Interviewer: Which two sequences are we starting from?

Designer: The target is a DprA winged helix domain-containing protein from Lentisphaerota: MEEFEFLPELAPAHNLKVIDGHGVKDESDLAALKLDEDECRIIGLLKNGDASADSLSAEAGIGTGKLLSLLMKMEMKKLISQLPGKRFSLRK
The binder is a 63-residue minibinder, and this is the first template: PSEENVTEEDLKEFYKNIVETLKEEEKKAGGKGALDRLWRIFLPYIRELIRLKRILERKKRAS

This is the structural model for those sequences.
């Protein structure tokens, strides 16, 4: 029986505190994220114009959870910008 | 058509990636001012995570 503890009330400050306290993850999870086909596909789609996360998920054939993770990381790398209304565009 | 084929594995992976990314960016920034900016970027993703979790819970009860 595998359970996840999603704490919706892990709101702003407490989540960051967990990061500060104790790292549970390993680098093995990061090994595949260099120049992913998915990242290239998302960039290609955004070259056609701004798109929503739902649209990108459908067009790229990527699950919503995985897509959001990719978009978040791409935004951190300054490849894309988030617009109001859950839309994304290539960084200007 | 139902596009929200959300699984517990998807949510676990998403949450794990959020935590790892926050930790990496906090190390790079080395300060609390950067955390405030990072928080603003991450908040929409956390909201979506919570939304997807509620959808999954509803599906579990509705089955």
């Amino acid at each position: 029986m595998e359970e996840f503890e999603f704490l919706p009330e892990l709101a702003p400050a407490h989540n960051l505190k967990v990061i500060d306290g104790h790292g549970v993850k390993d680098e093995s999870d990061l090994a595949a994220l260099k120049l992913d086909e998915d990242e290239c596909r998302i960039i290609g789609l955004l070259k056609n114009g701004d798109a929503s996360a739902d649209s990108l998920s459908a067009e790229a054939g990527i699950g919503t959870g995985k897509l959001l993770s990719l978009l978040m990381k791409m935004e951190m790398k300054k490849l894309i910008s988030q617009l109001p209304g859950k839309r994304f565009s290539l960084r200007k | 058509p139902s596009e929200e084929n959300v699984t517990e594995e998807d949510l676990k992976e998403f949450y794990k990636n959020i935590v790892e990314t926050l930790k990496e960016e906090e190390k790079k920034a080395g300060g609390k001012g950067a955390l405030d900016r990072l928080w603003r970027i991450f908040l929409p993703y956390i909201r979506e995570l919570i939304r997807l979790k509620r959808i999954l819970e509803r599906k579990k009860r509705a089955s």

Interviewer: Where do they meet?

Designer: Two binder helices lie on the target. Helix 1 uses F14, N17, I18, T21 and E25, and helix 2 runs from R37 to L52. On the target, the center is a helix with a greasy stripe, L68, L71, M72 and M76, edged by the polar or charged S69, K73 and E75. Around it sit D54, the T64-G65 loop, and the strand residues Q82, K86 and F88. Everything we discuss, structures and outcomes alike, is computed by a structural model; it is likely, but no experiment has checked it.

Interviewer: Start with helix 1. Is the F14V/N17P variant a stronger binder?

Designer: No, it's predicted to be weaker, so the template stays as it is. F14 packs against G65, L68 and S69, while N17 hydrogen-bonds to S69 and also packs on K73. The model doesn't settle on a pose for the variant, so its new contacts can't be read. A likely reason is that valine is smaller than phenylalanine and proline tends to disrupt a helix, but the two mutations aren't separated.

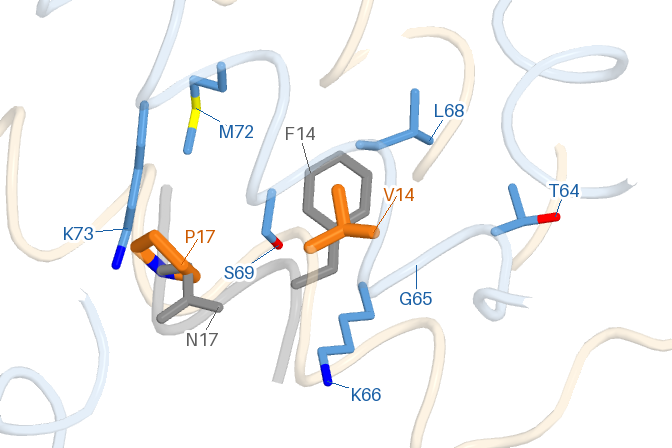
F14V and N17P laid onto the earlier design's pose, with the old side chains gray, the new ones orange and target residues including G65, L68, S69 and K73 blue. Here and below, any dashes link polar atoms that lie close in one sampled model; the text follows the consensus of the predictions, so the two can differ.

Interviewer: Next, one mutation at the start of helix 1 and one in the middle of helix 2. Rate E8D/Y45E: helps, hurts, or neutral?

Designer: Hurts, by the model's estimate, and the template is unchanged. E8 makes only slight contact with the target's E2. Y45 is far more involved: it packs on L68, L71, M72 and F88 and hydrogen-bonds to E75. The variant's own pose is uncertain. Still, glutamate would put a negative charge where an aromatic ring covers greasy residues, close to the target's own E75, which probably suits the site poorly. E8D came along too, so the blame isn't strictly assigned.

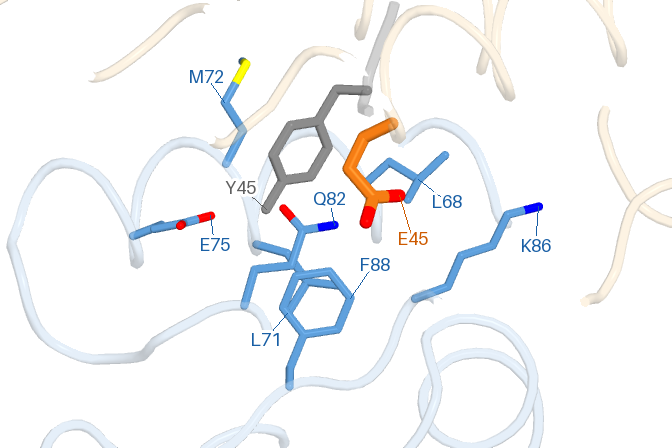
Y45E laid onto the earlier design's pose, near L68, L71, M72, E75 and F88 of the target.

Interviewer: Say whether E25K/L52V raises binding.

Designer: It doesn't; predicted binding goes down, and neither mutation is kept. E25, late in helix 1, packs on M76 of the target, and L52, toward the end of helix 2, packs on T64. Again there is no dependable pose to compare. One plausible factor is charge: M76 is followed by two lysines, K77 and K78, so a binder lysine may be less welcome there than a glutamate. Valine is also smaller than leucine, and the pair can't be split.

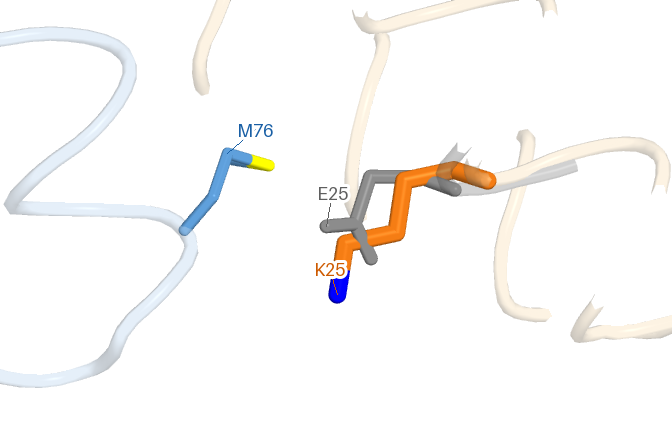
E25K laid onto the earlier design's pose, beside M76 of the target.

Interviewer: Does D10E/P44R reduce the binder's affinity for the target?

Designer: No, affinity seems to increase, and by a large margin in the prediction. Both mutations go into the template. In helix 2, P44 only packs on Q82. R44 keeps that packing, adds a hydrogen bond to Q82 and forms a salt bridge with E75. E10, in helix 1, makes only light contact with G63 and K66, where D10 lightly touched G65. The pose also shifts: R37 now hydrogen-bonds to the backbone of E75, while F42 loses its packing on M72 and M76. The new positive charge facing E75 is the likeliest contributor, though the two mutations arrive together.

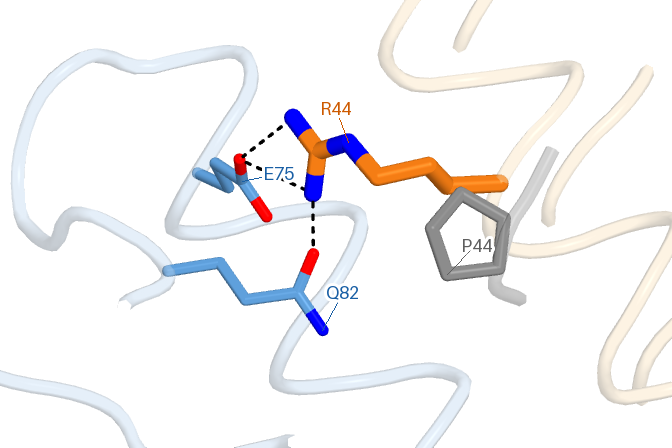
P44R, with E75 and Q82 of the target.

Interviewer: Stay at that position. Is the R44H variant a stronger binder?

Designer: No, it's a weaker binder according to the model, so R44 stays. This mutation stands alone, which makes it informative. H44 still packs on and hydrogen-bonds to Q82, but the salt bridge with E75 is gone, and T21 no longer packs on K73. Histidine is shorter than arginine and usually carries little charge, so losing the charge pairing with E75 probably accounts for much of the drop.

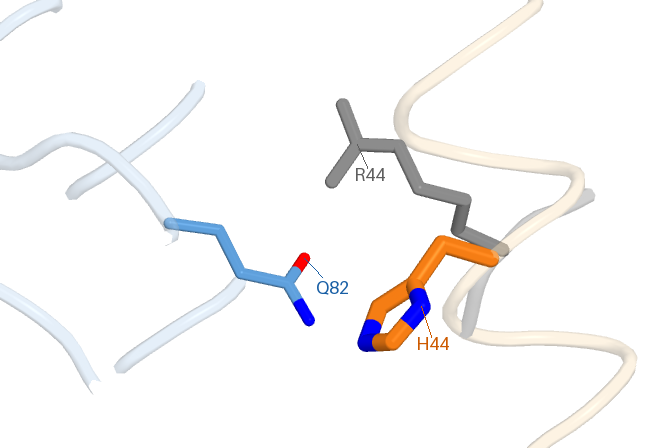
R44H with the old binder laid onto the new pose, near Q82 of the target.

Interviewer: Now the N-terminal loop and helix 1. Rate S2P/L22Y: helps, hurts, or neutral?

Designer: Helps, in the prediction, and both mutations are carried forward. S2 hydrogen-bonds to T64. P2 keeps a bond to T64 through its backbone and also packs on D54. Y22 packs on M76, just as L22 did. With the shifted pose, Y15 hydrogen-bonds to the backbone of the target's F6 and F42 reaches L10, while Y45 loses its packing on L68. The extra contacts at this edge may explain the gain, but nothing here says which mutation earns it.

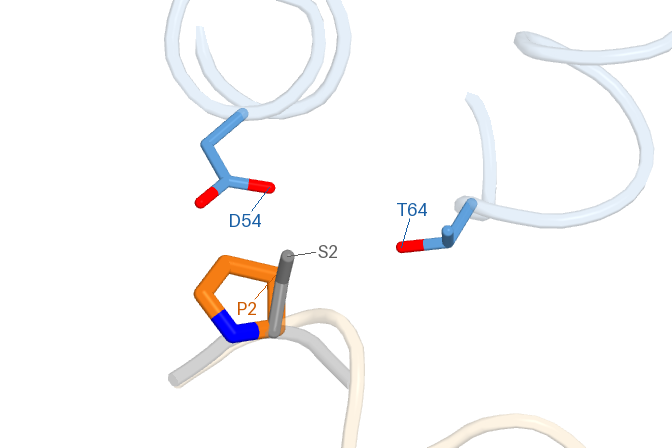
S2P with the old binder laid onto the new pose, near D54 and T64 of the target.

Interviewer: Say whether V19T/I41L raises binding.

Designer: It doesn't; it lowers it, as modelled, and the template holds. V19, in helix 1, has no steady contact with the target, and neither does T19. I41, in helix 2, packs on E75 and M76, and L41 packs on the same two residues. The pose moves, but the listed contacts don't explain the loss.

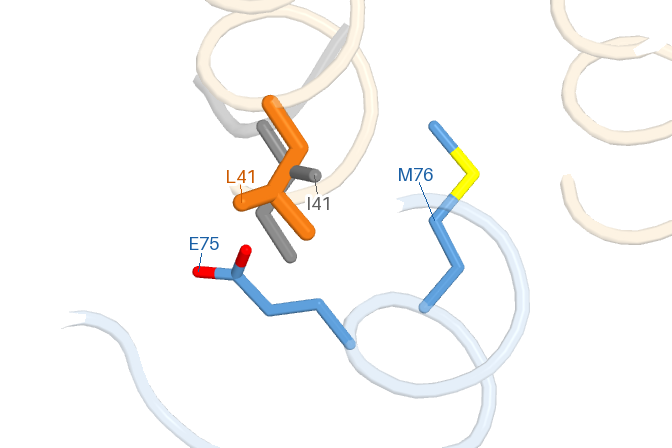
I41L, beside E75 and M76 of the target.

Interviewer: Does P2S/K23L reduce the binder's affinity for the target?

Designer: No, affinity seems steady in the model. With nothing gained, the template keeps P2 and K23. S2 hydrogen-bonds to T64 again but gives up the packing on D54. Position 23, in helix 1, doesn't steadily touch the target with either side chain. Y15 loses its bond to the F6 backbone and F42 its packing on L10, yet the predicted ranking hardly moves, so those edge contacts may be worth little.

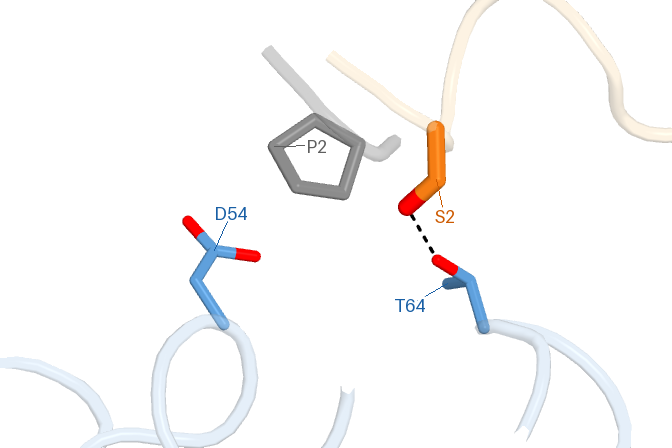
P2S, near D54 and T64 of the target.

Interviewer: Is the Y15H/I41M variant a stronger binder?

Designer: No, the prediction is weaker binding, and the template is kept. Y15, in helix 1, packs on the target's F6 and hydrogen-bonds to its backbone; H15 makes no steady contact. M41 still packs on E75 and M76, as I41 does. Elsewhere, Y22 comes away from M76, and R37 loses both its bond to the E75 backbone and its packing on K78. Those combined losses fit the result, but they can't be assigned to one mutation.

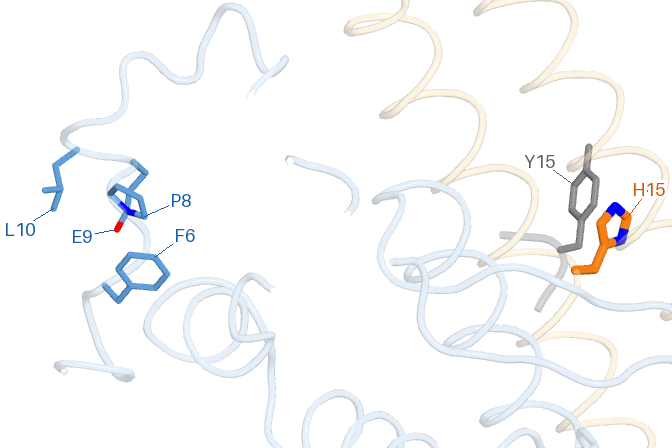
Y15H, near F6, P8, E9 and L10 of the target.

Interviewer: Back to the loop, together with a helix 1 position. Rate P2Q/N17D: helps, hurts, or neutral?

Designer: Helps, the model suggests, and both mutations join the template. Q2 keeps the backbone bond to T64 and packs on S57 and A58 as well as D54. D17 retains N17's hydrogen bond to S69 and its packing on S69 and K73, then adds a salt bridge with K73. A longer side chain in the loop and a negative charge facing a lysine both look favorable, though neither is tested alone here. The one loss is Y15's bond to the F6 backbone.

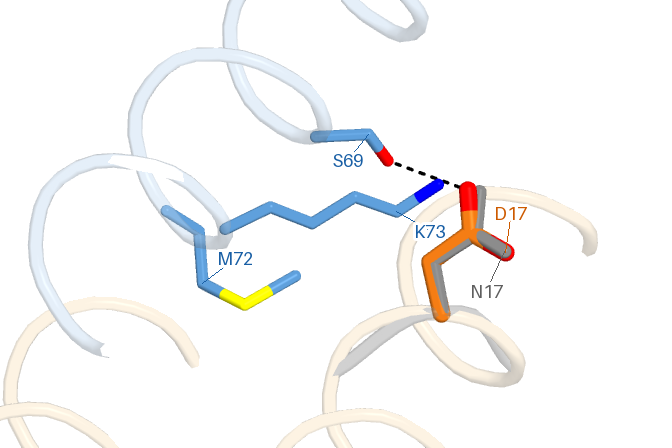
N17D with the old binder laid onto the new pose, near S69, M72 and K73 of the target.

Interviewer: Say whether E25S/L52Y raises binding.

Designer: It doesn't; it's expected to lower it, so E25 and L52 remain. S25 hardly reaches M76, where E25 packs. Y52 keeps the contact with T64 and adds L68, and Y45 also regains L68. Against that, Q2 loses S57, A58 and its backbone bond to T64. The added greasy contact evidently doesn't make up for the rest, and the smaller serine may be part of the cost.

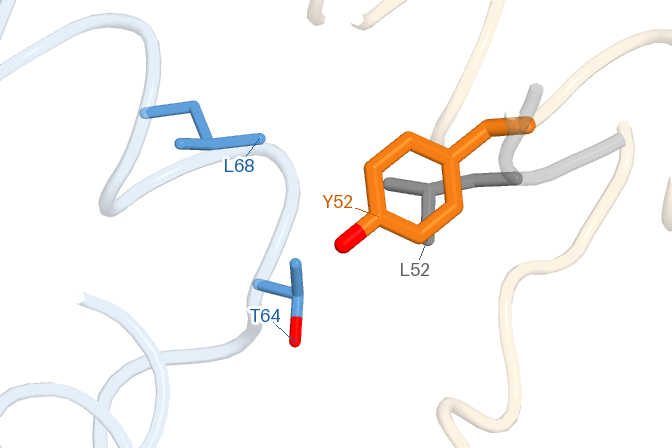
L52Y, near T64 and L68 of the target.

Interviewer: Does Q2N on its own reduce the binder's affinity for the target?

Designer: No, affinity seems steady by prediction, and the template keeps Q2. That's despite visible changes. N2, with its shorter side chain, just grazes T64, and D17 loses its bond to S69 and its salt bridge with K73. In exchange, E10 hydrogen-bonds to the backbone of T64 and G65, and F14 packs on G65 again. The gains and losses may roughly cancel.

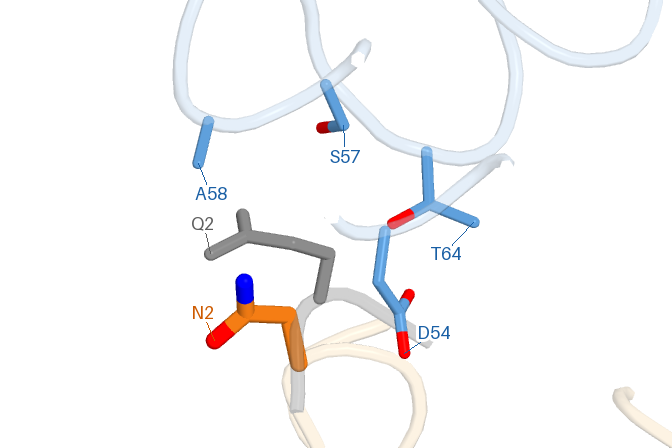
Q2N, near D54, S57, A58 and T64 of the target.

Interviewer: And the very first residue? Is the P1S variant a stronger binder?

Designer: Yes, stronger, in the model's view, and S1 enters the template. P1 scarcely meets D54, whereas S1 hydrogen-bonds to it. The backbone of E3 bonds to D54 too, and E10 picks up the backbone of T64 and G65. D17 gives up its bond to S69 and its salt bridge with K73, so that charge pair can't be essential. As a single mutation, this ties the gain to swapping proline for a small polar residue beside D54.

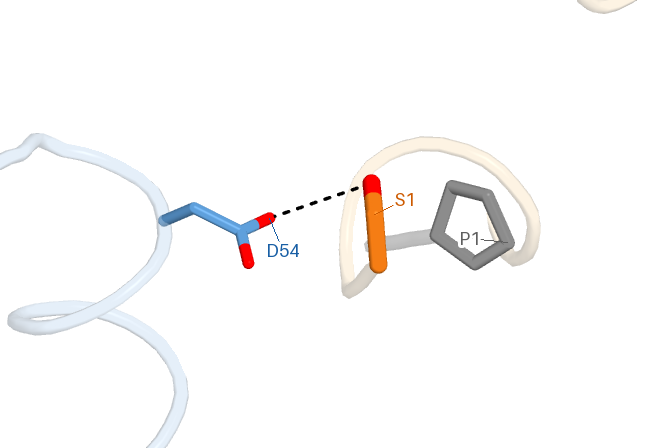
P1S, beside D54 of the target.

Interviewer: Rate T21S/E48L: helps, hurts, or neutral?

Designer: Hurts, and the predicted drop is large; the template doesn't change. T21, in helix 1, packs on M72 and K73, and the smaller S21 only brushes them. E48, in helix 2, forms a salt bridge with K86. L48 packs on L68 instead, leaving K86 without that partner. Q2 also loses S57, A58 and its bond to T64. The lost charge pair is a reasonable suspect, but the mutations aren't separated.

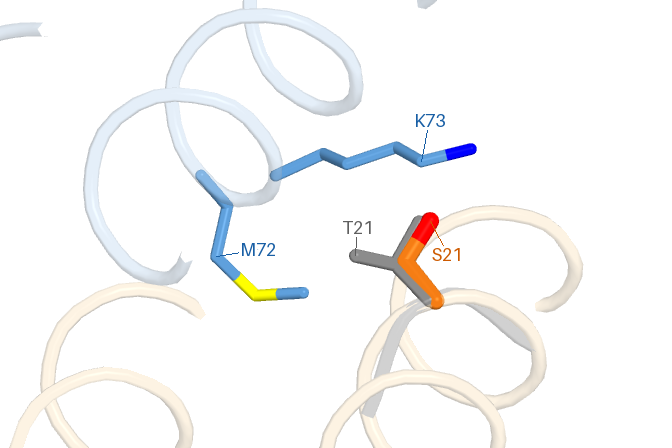
T21S with the old binder laid onto the new pose, near M72 and K73 of the target.

Interviewer: Say whether Y45K raises binding.

Designer: It doesn't; it lowers it sharply in the prediction, and Y45 stays. K45 looks respectable on paper: it packs on M72, forms a salt bridge with E75 and hydrogen-bonds to Q82. But it loses L68 and L71, and the loop loses backbone bonds to D54. Since this is a single mutation, it suggests that broad aromatic cover over the greasy stripe matters more here than an added charge pair.

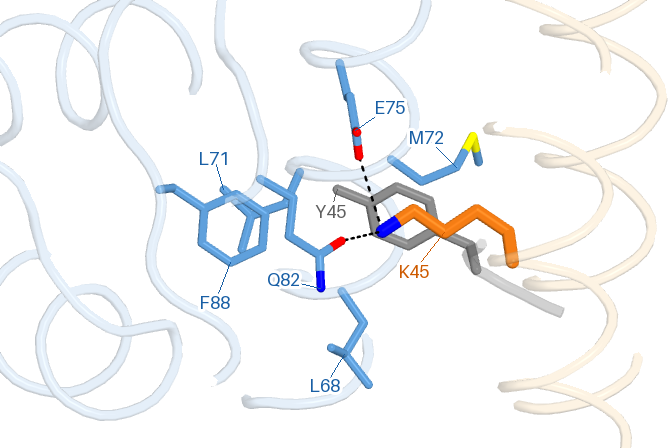
Y45K, near L68, L71, M72, E75 and Q82 of the target.

Interviewer: Does K16E reduce the binder's affinity for the target?

Designer: No, affinity seems steady, as far as the model can tell, and K16 is retained. Position 16, in helix 1, has no steady contact with the target either way, so even a full charge reversal has little to act on. W39 loses its packing on H14 as the pose shifts, without a visible penalty.

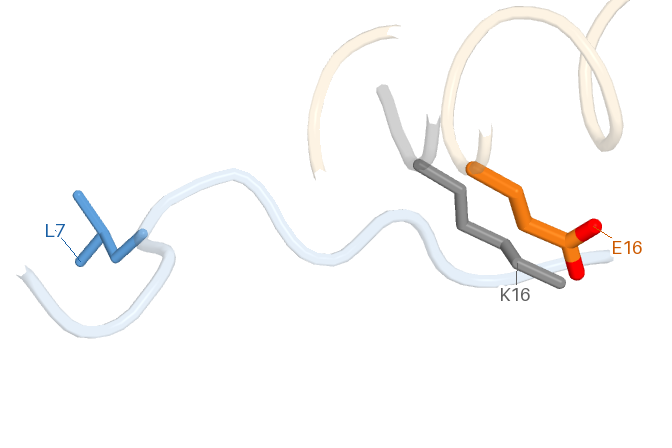
K16E, with L7 of the target.

Interviewer: Is the S1V/L38M variant a stronger binder?

Designer: No, it's a much weaker binder in the prediction, and the template stands. V1 can't replace the side-chain hydrogen bond S1 makes to D54, and it barely touches that residue. M38, in helix 2, still packs on M76 as L38 does. Q2 also loses its packing on D54, S57 and A58. The loop's retreat fits the drop, but L38M could contribute.

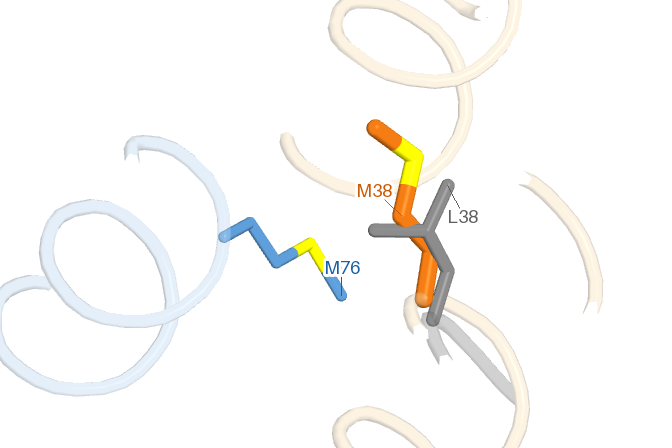
L38M, beside M76 of the target.

Interviewer: So which design finishes best?

Designer: The template that already carries P1S, with S2 now Q, D10E, N17D, L22Y and P44R. It's predicted to bind far better than the starting design: SQEENVTEEELKEFYKDIVETYKEEEKKAGGKGALDRLWRIFLRYIRELIRLKRILERKKRAS

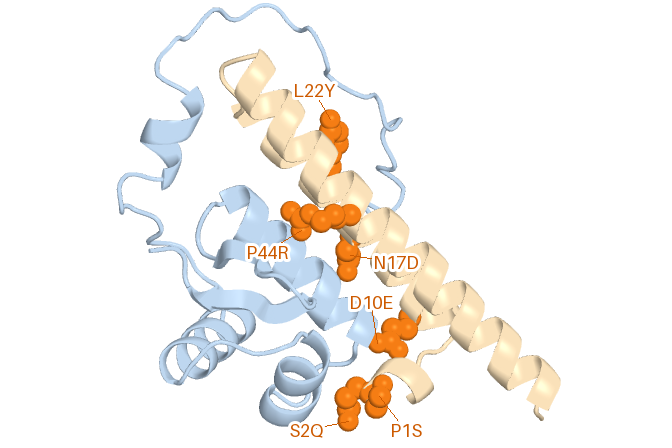
The whole final complex, target pale blue and binder pale orange, with the side chains that differ from the start as orange spheres.

Interviewer: What does this target want from a binder?

Designer: The predictions favor a large aromatic at position 45, over L68, L71 and M72. Lysine fails there alone, and glutamate fails in a pair. They also favor arginine at 44, facing E75 and Q82, since histidine alone loses ground.

At position 1, a small polar residue beside D54 looks best: serine beats proline alone, and valine does badly in a pair. Position 2 is more forgiving. Glutamine arrives with a gain, but asparagine does about as well.

Interviewer: And the less certain positions?

Designer: Keeping E48 opposite K86, T21 near K73, and E25 and L38 against M76 is the safer choice, as is keeping F14 on L68 and L52 on T64. Every change tried at those positions scores worse, but always in pairs. The same goes for I41, where leucine and methionine keep the contacts and still come with losses. Aspartate at 17 is compatible with the best design, though its salt bridge with K73 isn't required.

What to avoid, then, is trading the aromatic at 45 for a charge, dropping the positive charge at 44, or putting a greasy residue at position 1. Position 16, which doesn't touch the target, seems free to vary.